# Designing a nanobody against a putative quinol monooxygenase

A surface that mixes exposed hydrophobic side chains with charged ones poses a double problem: a binder must cover the greasy groups without stripping water from charges it cannot pair. This site on a putative quinol monooxygenase from Actinomycetes is such a surface, with phenylalanine, leucine and isoleucine alongside several acids. All structures and binding effects described here are computed, and none has been measured.

Target sequence: MESPIVVVATIVPKKAAWDEVVSILNATQADVHSNESGCELYALHTDDECLVMVEKWTGRAELDQHFAAPPFNALGGLLEGKLAAEIEIKELRPVPAGSPTQGQL

Starting nanobody: EVQLVESGGGLVQPGGSLRLSCAASGRISGGMVMAWFRQAPGQEREFVAGIKVASGDTLYADSVRGRFTNSRDNSKNTLYLQMNSLRAEDTAVYYCAAKGLLSGPDMPDEGKYSYWGQGTLVTVSS

The predicted pose of the binder on its target:
């Protein structure tokens, strides 16, 4: 039985590149949504200082397929020179509690 | 954070073989690149070999292509560098390094690597 994996990726664009980085990430979202069946969530968020991609994958194999996929591998080049900080990626497993719909993603 | 520790360095004759190991203390994400760099006395540090963790895709410096093999053991969280047909010019301190793939696609760019080991000395001498 696979355990889902949640990913939180923090992206800090340079101020002048903000709109361009958002556009690049939106295109990546579209590609992931259309082509990667193991993706249950790939959703961009912001607090106006940084961007955060919140993701859910059905299992380790599916997340590893994502890391090996052409859209992810192209992303580093598309973002080169446009970021103010290194992208932080945190991989998480749920710690379920309470309601099945409110206590985990 | 990831901590990297190299081992396996030593003295070897020209034409000999040596296998370096790089043990990681933390989990190495599929979204990472791991690499070996080396620095000979009086020289700039140079890229030797890199591997994309998830895909297994590898890149080698021209000077080592066909002689060195980069590989991973996921179960032991360990990167290996098998060095065959060693030459005197391979003498150097060898460093294990890691970065996120999203830090840039260029594996040889040492400035993009955030995690570094302390190095292990390889001496190729008769």

Residues are numbered sequentially along each chain, without an antibody numbering scheme. Each variant swaps nanobody residues in the baseline, the best design so far, and is compared with it.

1. S29->F replaces a CDR1 serine that hydrogen bonds to target E91. Predicted affinity is far lower. The variant has no reliable pose, but a likely cause is that a bulky ring cannot give the carboxylate the hydrogen bond that the hydroxyl supplies.

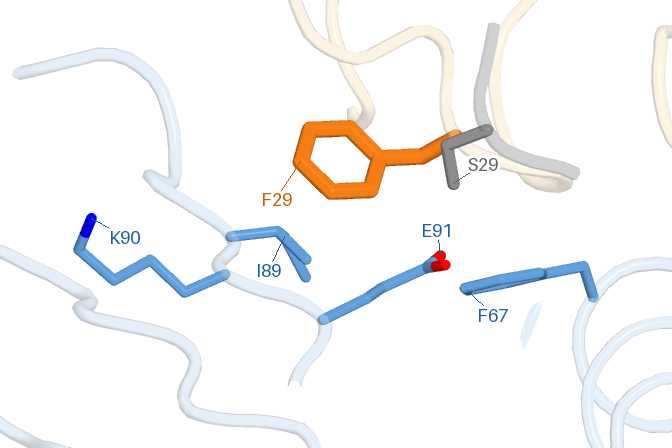
S29->F near target F67, I89 and E91, with the old side chain gray, the new one orange and target residues blue. Only one of the repeated predictions is pictured each time, with dashes for its possible hydrogen bonds; some don't hold up in repeat predictions, and the text doesn't count them.

2. K52->R alters the CDR2 lysine that hydrogen bonds to target N73. The variant is predicted to bind worse, and its placement is uncertain. Since the charge is unchanged, the shape or hydrogen-bonding geometry of lysine probably matters.

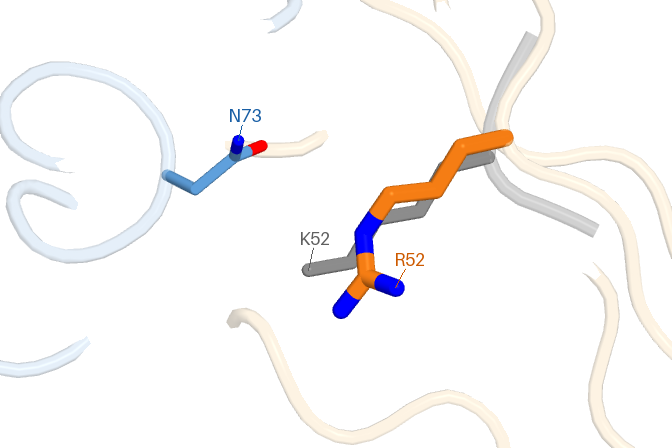
K52->R beside target N73.

3. R27->L changes a CDR1 arginine that forms a salt bridge with target E91 while lying near the like charge of target R60. Predicted binding is weaker. No dependable pose emerges, but losing the salt bridge may cost more than relieving the repulsion gains.

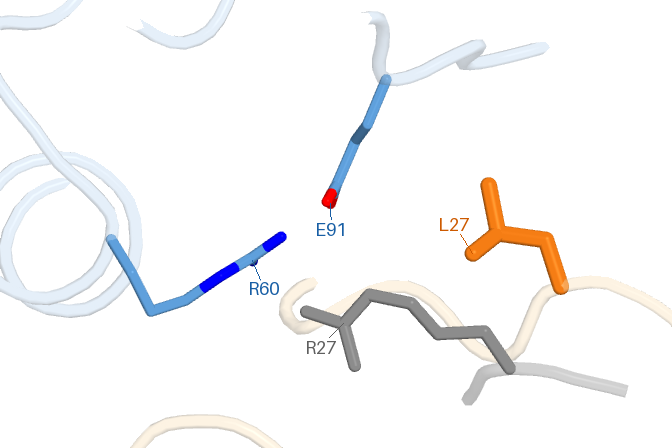
R27->L with target R60 and E91.

4. G30->L + L101->Q changes a CDR1 glycine that grazes target D64, F67 and E91, and a CDR3 leucine resting against target F72 and N73. This is a much poorer predicted binder, with no settled pose. Crowding at position 30 or lost hydrophobic contact at 101 could be responsible, and the two cannot be separated.

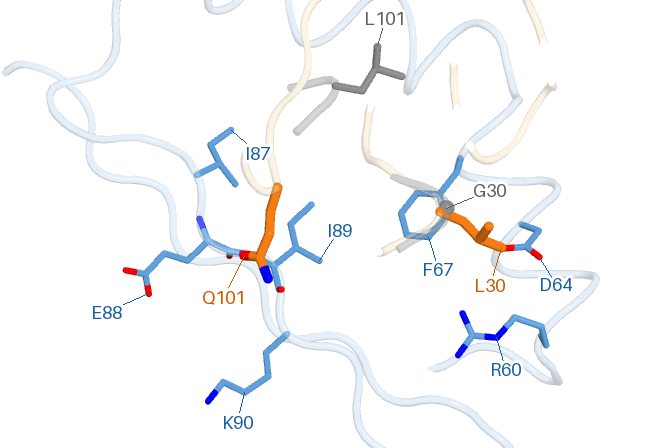
G30->L + L101->Q laid onto the baseline pose, with target residues including D64, F67 and I89.

5. L102->Y replaces the CDR3 leucine nestled against target F72, L75 and I87. The swap is expected to hurt. The new contacts are uncertain, though tyrosine's polar hydroxyl may be ill suited to this hydrophobic patch.

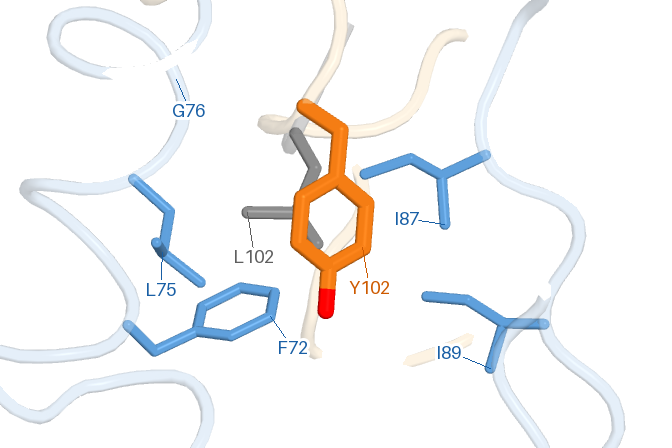
L102->Y among target F72, L75, I87 and I89.

6. R27->D reverses the charge of the arginine that pairs with target E91 near target R60. Predicted affinity is lower, and the complex cannot be modelled with confidence. An acid could complement R60 but would repel E91, so the salt bridge again seems the more valuable interaction. The starting design remains the baseline.

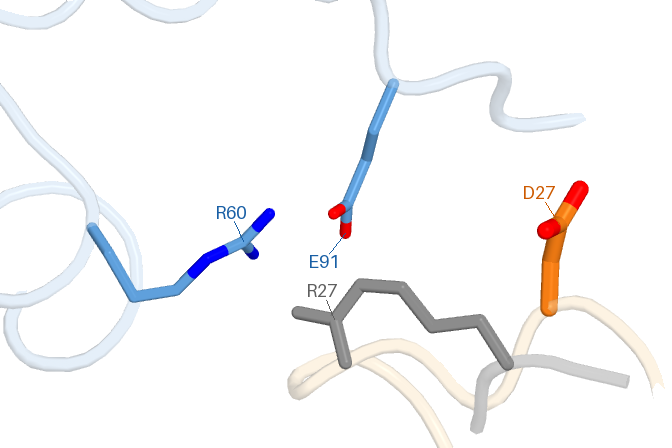
R27->D laid onto the baseline pose, with target R60 and E91.

7. D106->N neutralizes a CDR3 aspartate that has no steady contact with the target. The variant is predicted to bind better and becomes the baseline. The asparagine makes no lasting contact either, so contacts do not explain the gain. Removing a negative charge may ease approach to an acidic site.

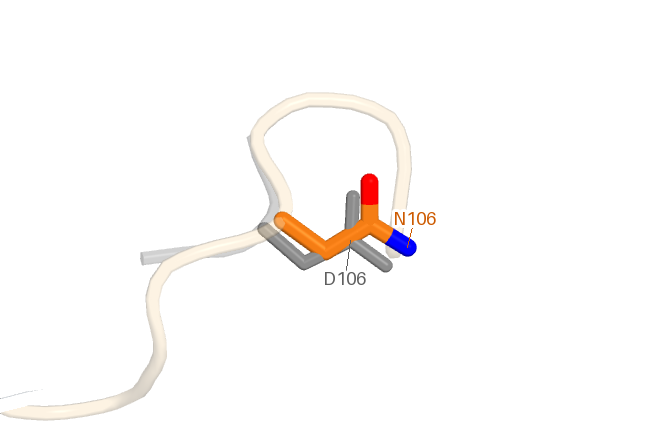
D106->N, with no target residue close enough to draw.

8. L102->W enlarges the leucine that sits against target F72, L75 and I87. Predicted affinity is about the same, so leucine stays. Tryptophan contacts target F72, L83, I87 and I89 and hydrogen bonds to E86, against which binder S114 and Y115 now also rest. However, binder R27, S29 and K52 lose polar links to target D64, E91 and N73, respectively, and binder D109 nears the like charge of target E80. The gains and losses plausibly cancel.

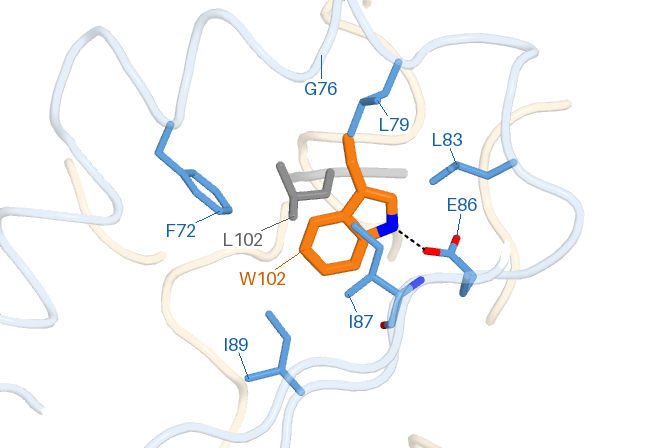
L102->W among target F72, L83, E86, I87 and I89.

9. S114->K replaces a CDR3 serine that hydrogen bonds to target E86. Predicted binding is stronger, and the swap is carried forward. The lysine only brushes E86, and binder K112 loses its salt bridge with target E80, so direct contacts do not account for the result. Longer-range attraction to the target's acids is one possibility.

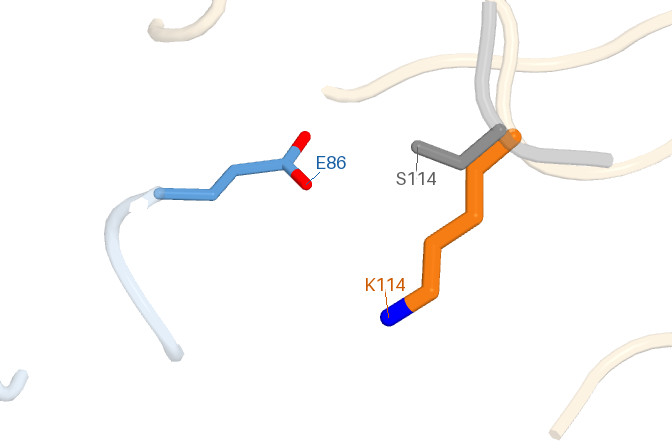
S114->K beside target E86.

10. K52->Y puts an aromatic side chain in place of the lysine bonded to target N73. The variant is predicted to bind far worse and has no trustworthy pose. Together with the arginine result, this suggests that lysine's slender, flexible chain and terminal amine suit the position.

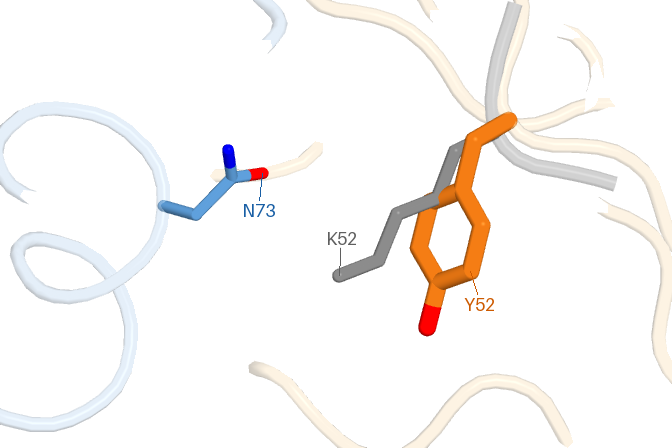
K52->Y beside target N73.

11. G30->D + A54->V changes the glycine that lightly touches target D64 and F67, and a CDR2 alanine lying against target F67 and A68. Predicted affinity is much lower, with no reliable placement. Aspartate may repel D64, or valine may crowd the target helix, but neither swap is tested alone.

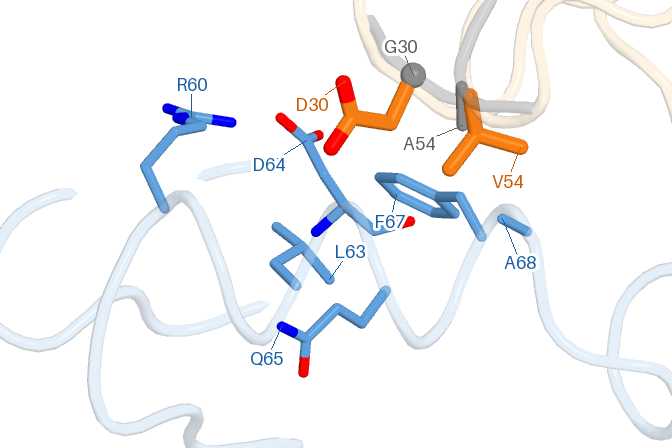
G30->D + A54->V laid onto the baseline pose, with target residues including D64, F67 and A68.

12. G31->S + G100->S replaces a CDR1 glycine that skims target F67 and F72, and a CDR3 glycine with no persistent target contact. The pair is expected to help, and both swaps enter the baseline. S31 now packs against both rings, while S100 still has no steady partner. Binder L102 reaches target I89 and binder K112 regains its salt bridge with target E80, although binder L101 loses its packing against target N73. Fuller hydrophobic contact or stiffer loops could explain the gain, which cannot be assigned to either swap.

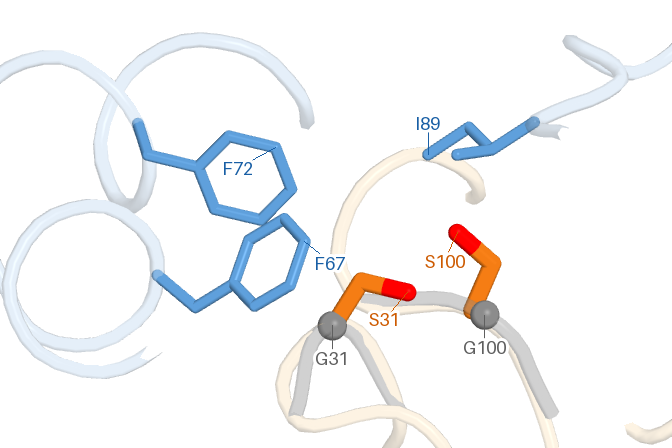
G31->S + G100->S with target F67, F72 and I89.

13. G104->Y adds a ring to a CDR3 glycine in marginal contact with target G76. The result is a poorer predicted binder. Tyrosine lies against target E86 and hydrogen bonds to it, binder S103 bonds to the backbone of target I87, and binder P105 shifts from target G77 to G76. Meanwhile, binder L101 and L102 lose their packing against target F72 and I89, respectively. The loop appears to trade hydrophobic contacts for less useful polar ones.

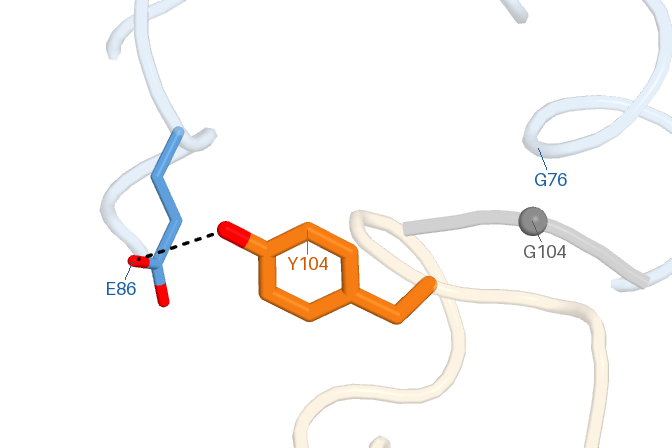
G104->Y with target G76 and E86.

14. S103->F replaces a CDR3 serine that just reaches target E86. Predicted binding is weaker. The ring rests against E86, and binder K114 gains a salt bridge to the same acid, so the contacts offer no clear explanation. Shielding a carboxylate from water with a nonpolar ring may carry a cost.

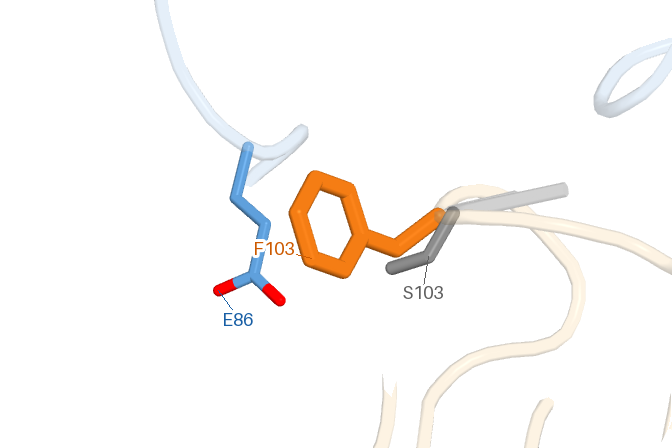
S103->F beside target E86.

15. S55->Y + S103->N changes a CDR2 serine lying against target A68 and the serine that grazes target E86. The combination is expected to hurt greatly. Y55 keeps the A68 contact, N103 contacts and hydrogen bonds to E86, and binder L101 regains target N73, but binder A54 loses its packing against A68. Tyrosine may push CDR2 off the helix, though the asparagine could also contribute.

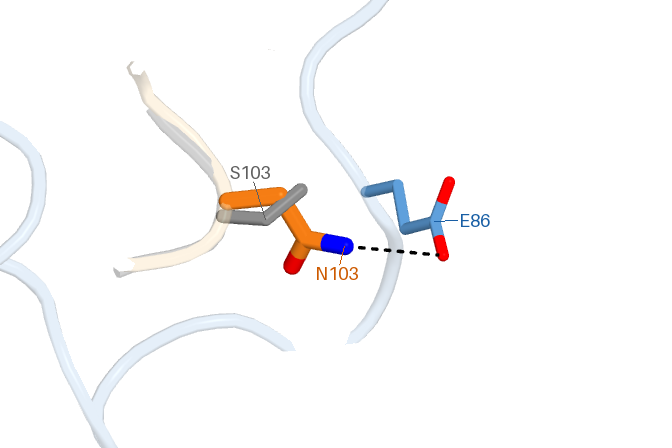
S103->N beside target E86.

16. S31->H enlarges the serine packed against target F67 and F72. Predicted affinity is essentially unchanged, and the baseline stands. Histidine keeps both contacts and extends to target I89, suggesting that there is room here but little reward for filling it.

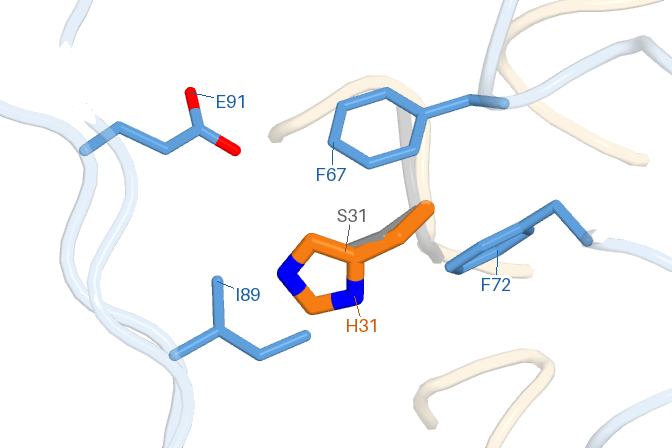
S31->H with target F67, F72, I89 and E91.

17. S31->Y places a larger ring at the same serine, beside target F67 and F72. The variant is predicted to bind about as well as the baseline, so serine stays. Tyrosine contacts both rings and target I89, while binder R27 and K114 gain salt bridges with target D64 and E86, respectively. Why the added contacts bring no clear benefit is not evident.

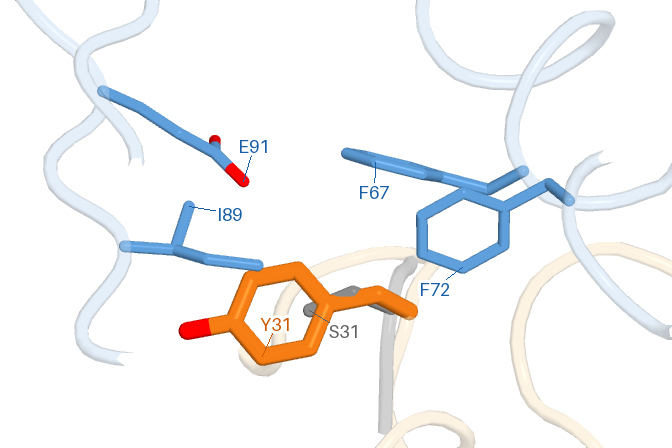
S31->Y with target F67, F72, I89 and E91.

The best design is variant 12, which carries G31->S + G100->S + D106->N + S114->K. It is predicted to bind far better than the starting nanobody, and its interface is modelled with confidence.

Final sequence: EVQLVESGGGLVQPGGSLRLSCAASGRISGSMVMAWFRQAPGQEREFVAGIKVASGDTLYADSVRGRFTNSRDNSKNTLYLQMNSLRAEDTAVYYCAAKSLLSGPNMPDEGKYKYWGQGTLVTVSS

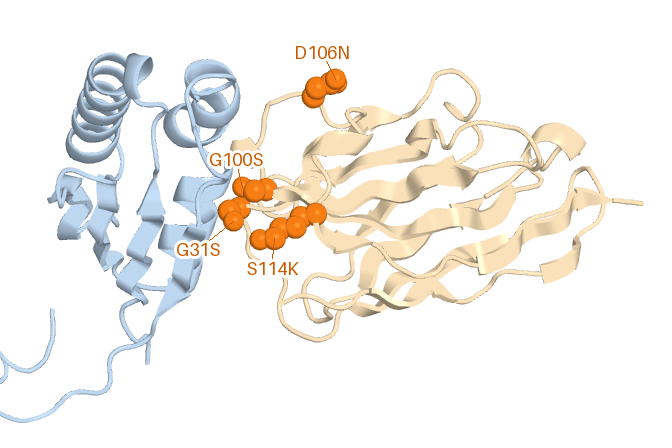
The final complex, with the target pale blue, the binder pale orange and the side chains that differ from the start as orange spheres.

The predictions favor a binder that covers the target's hydrophobic patch with side chains of modest size. Binder L101 meets target F72, binder L102 spans target F72, L75, I87 and I89, and binder S31 lies against target F67 and F72. The small binder residues A54 and S55 fit the helix at target A68. Histidine or tyrosine at 31 and tryptophan at 102 are tolerated without predicted gain.

Around that patch, the predictions favor keeping specific polar partners: binder R27 and S29 for target E91, and binder K52 for target N73. They also favor a more positive CDR3, through asparagine at 106 and lysine at 114, perhaps because the site is acidic. They argue against aromatic rings at 29, 52, 103 and 104, and against tyrosine at 102. Enlarging binder G30, A54 or S55, or making L101 polar, also looks risky, although that evidence comes only from paired swaps.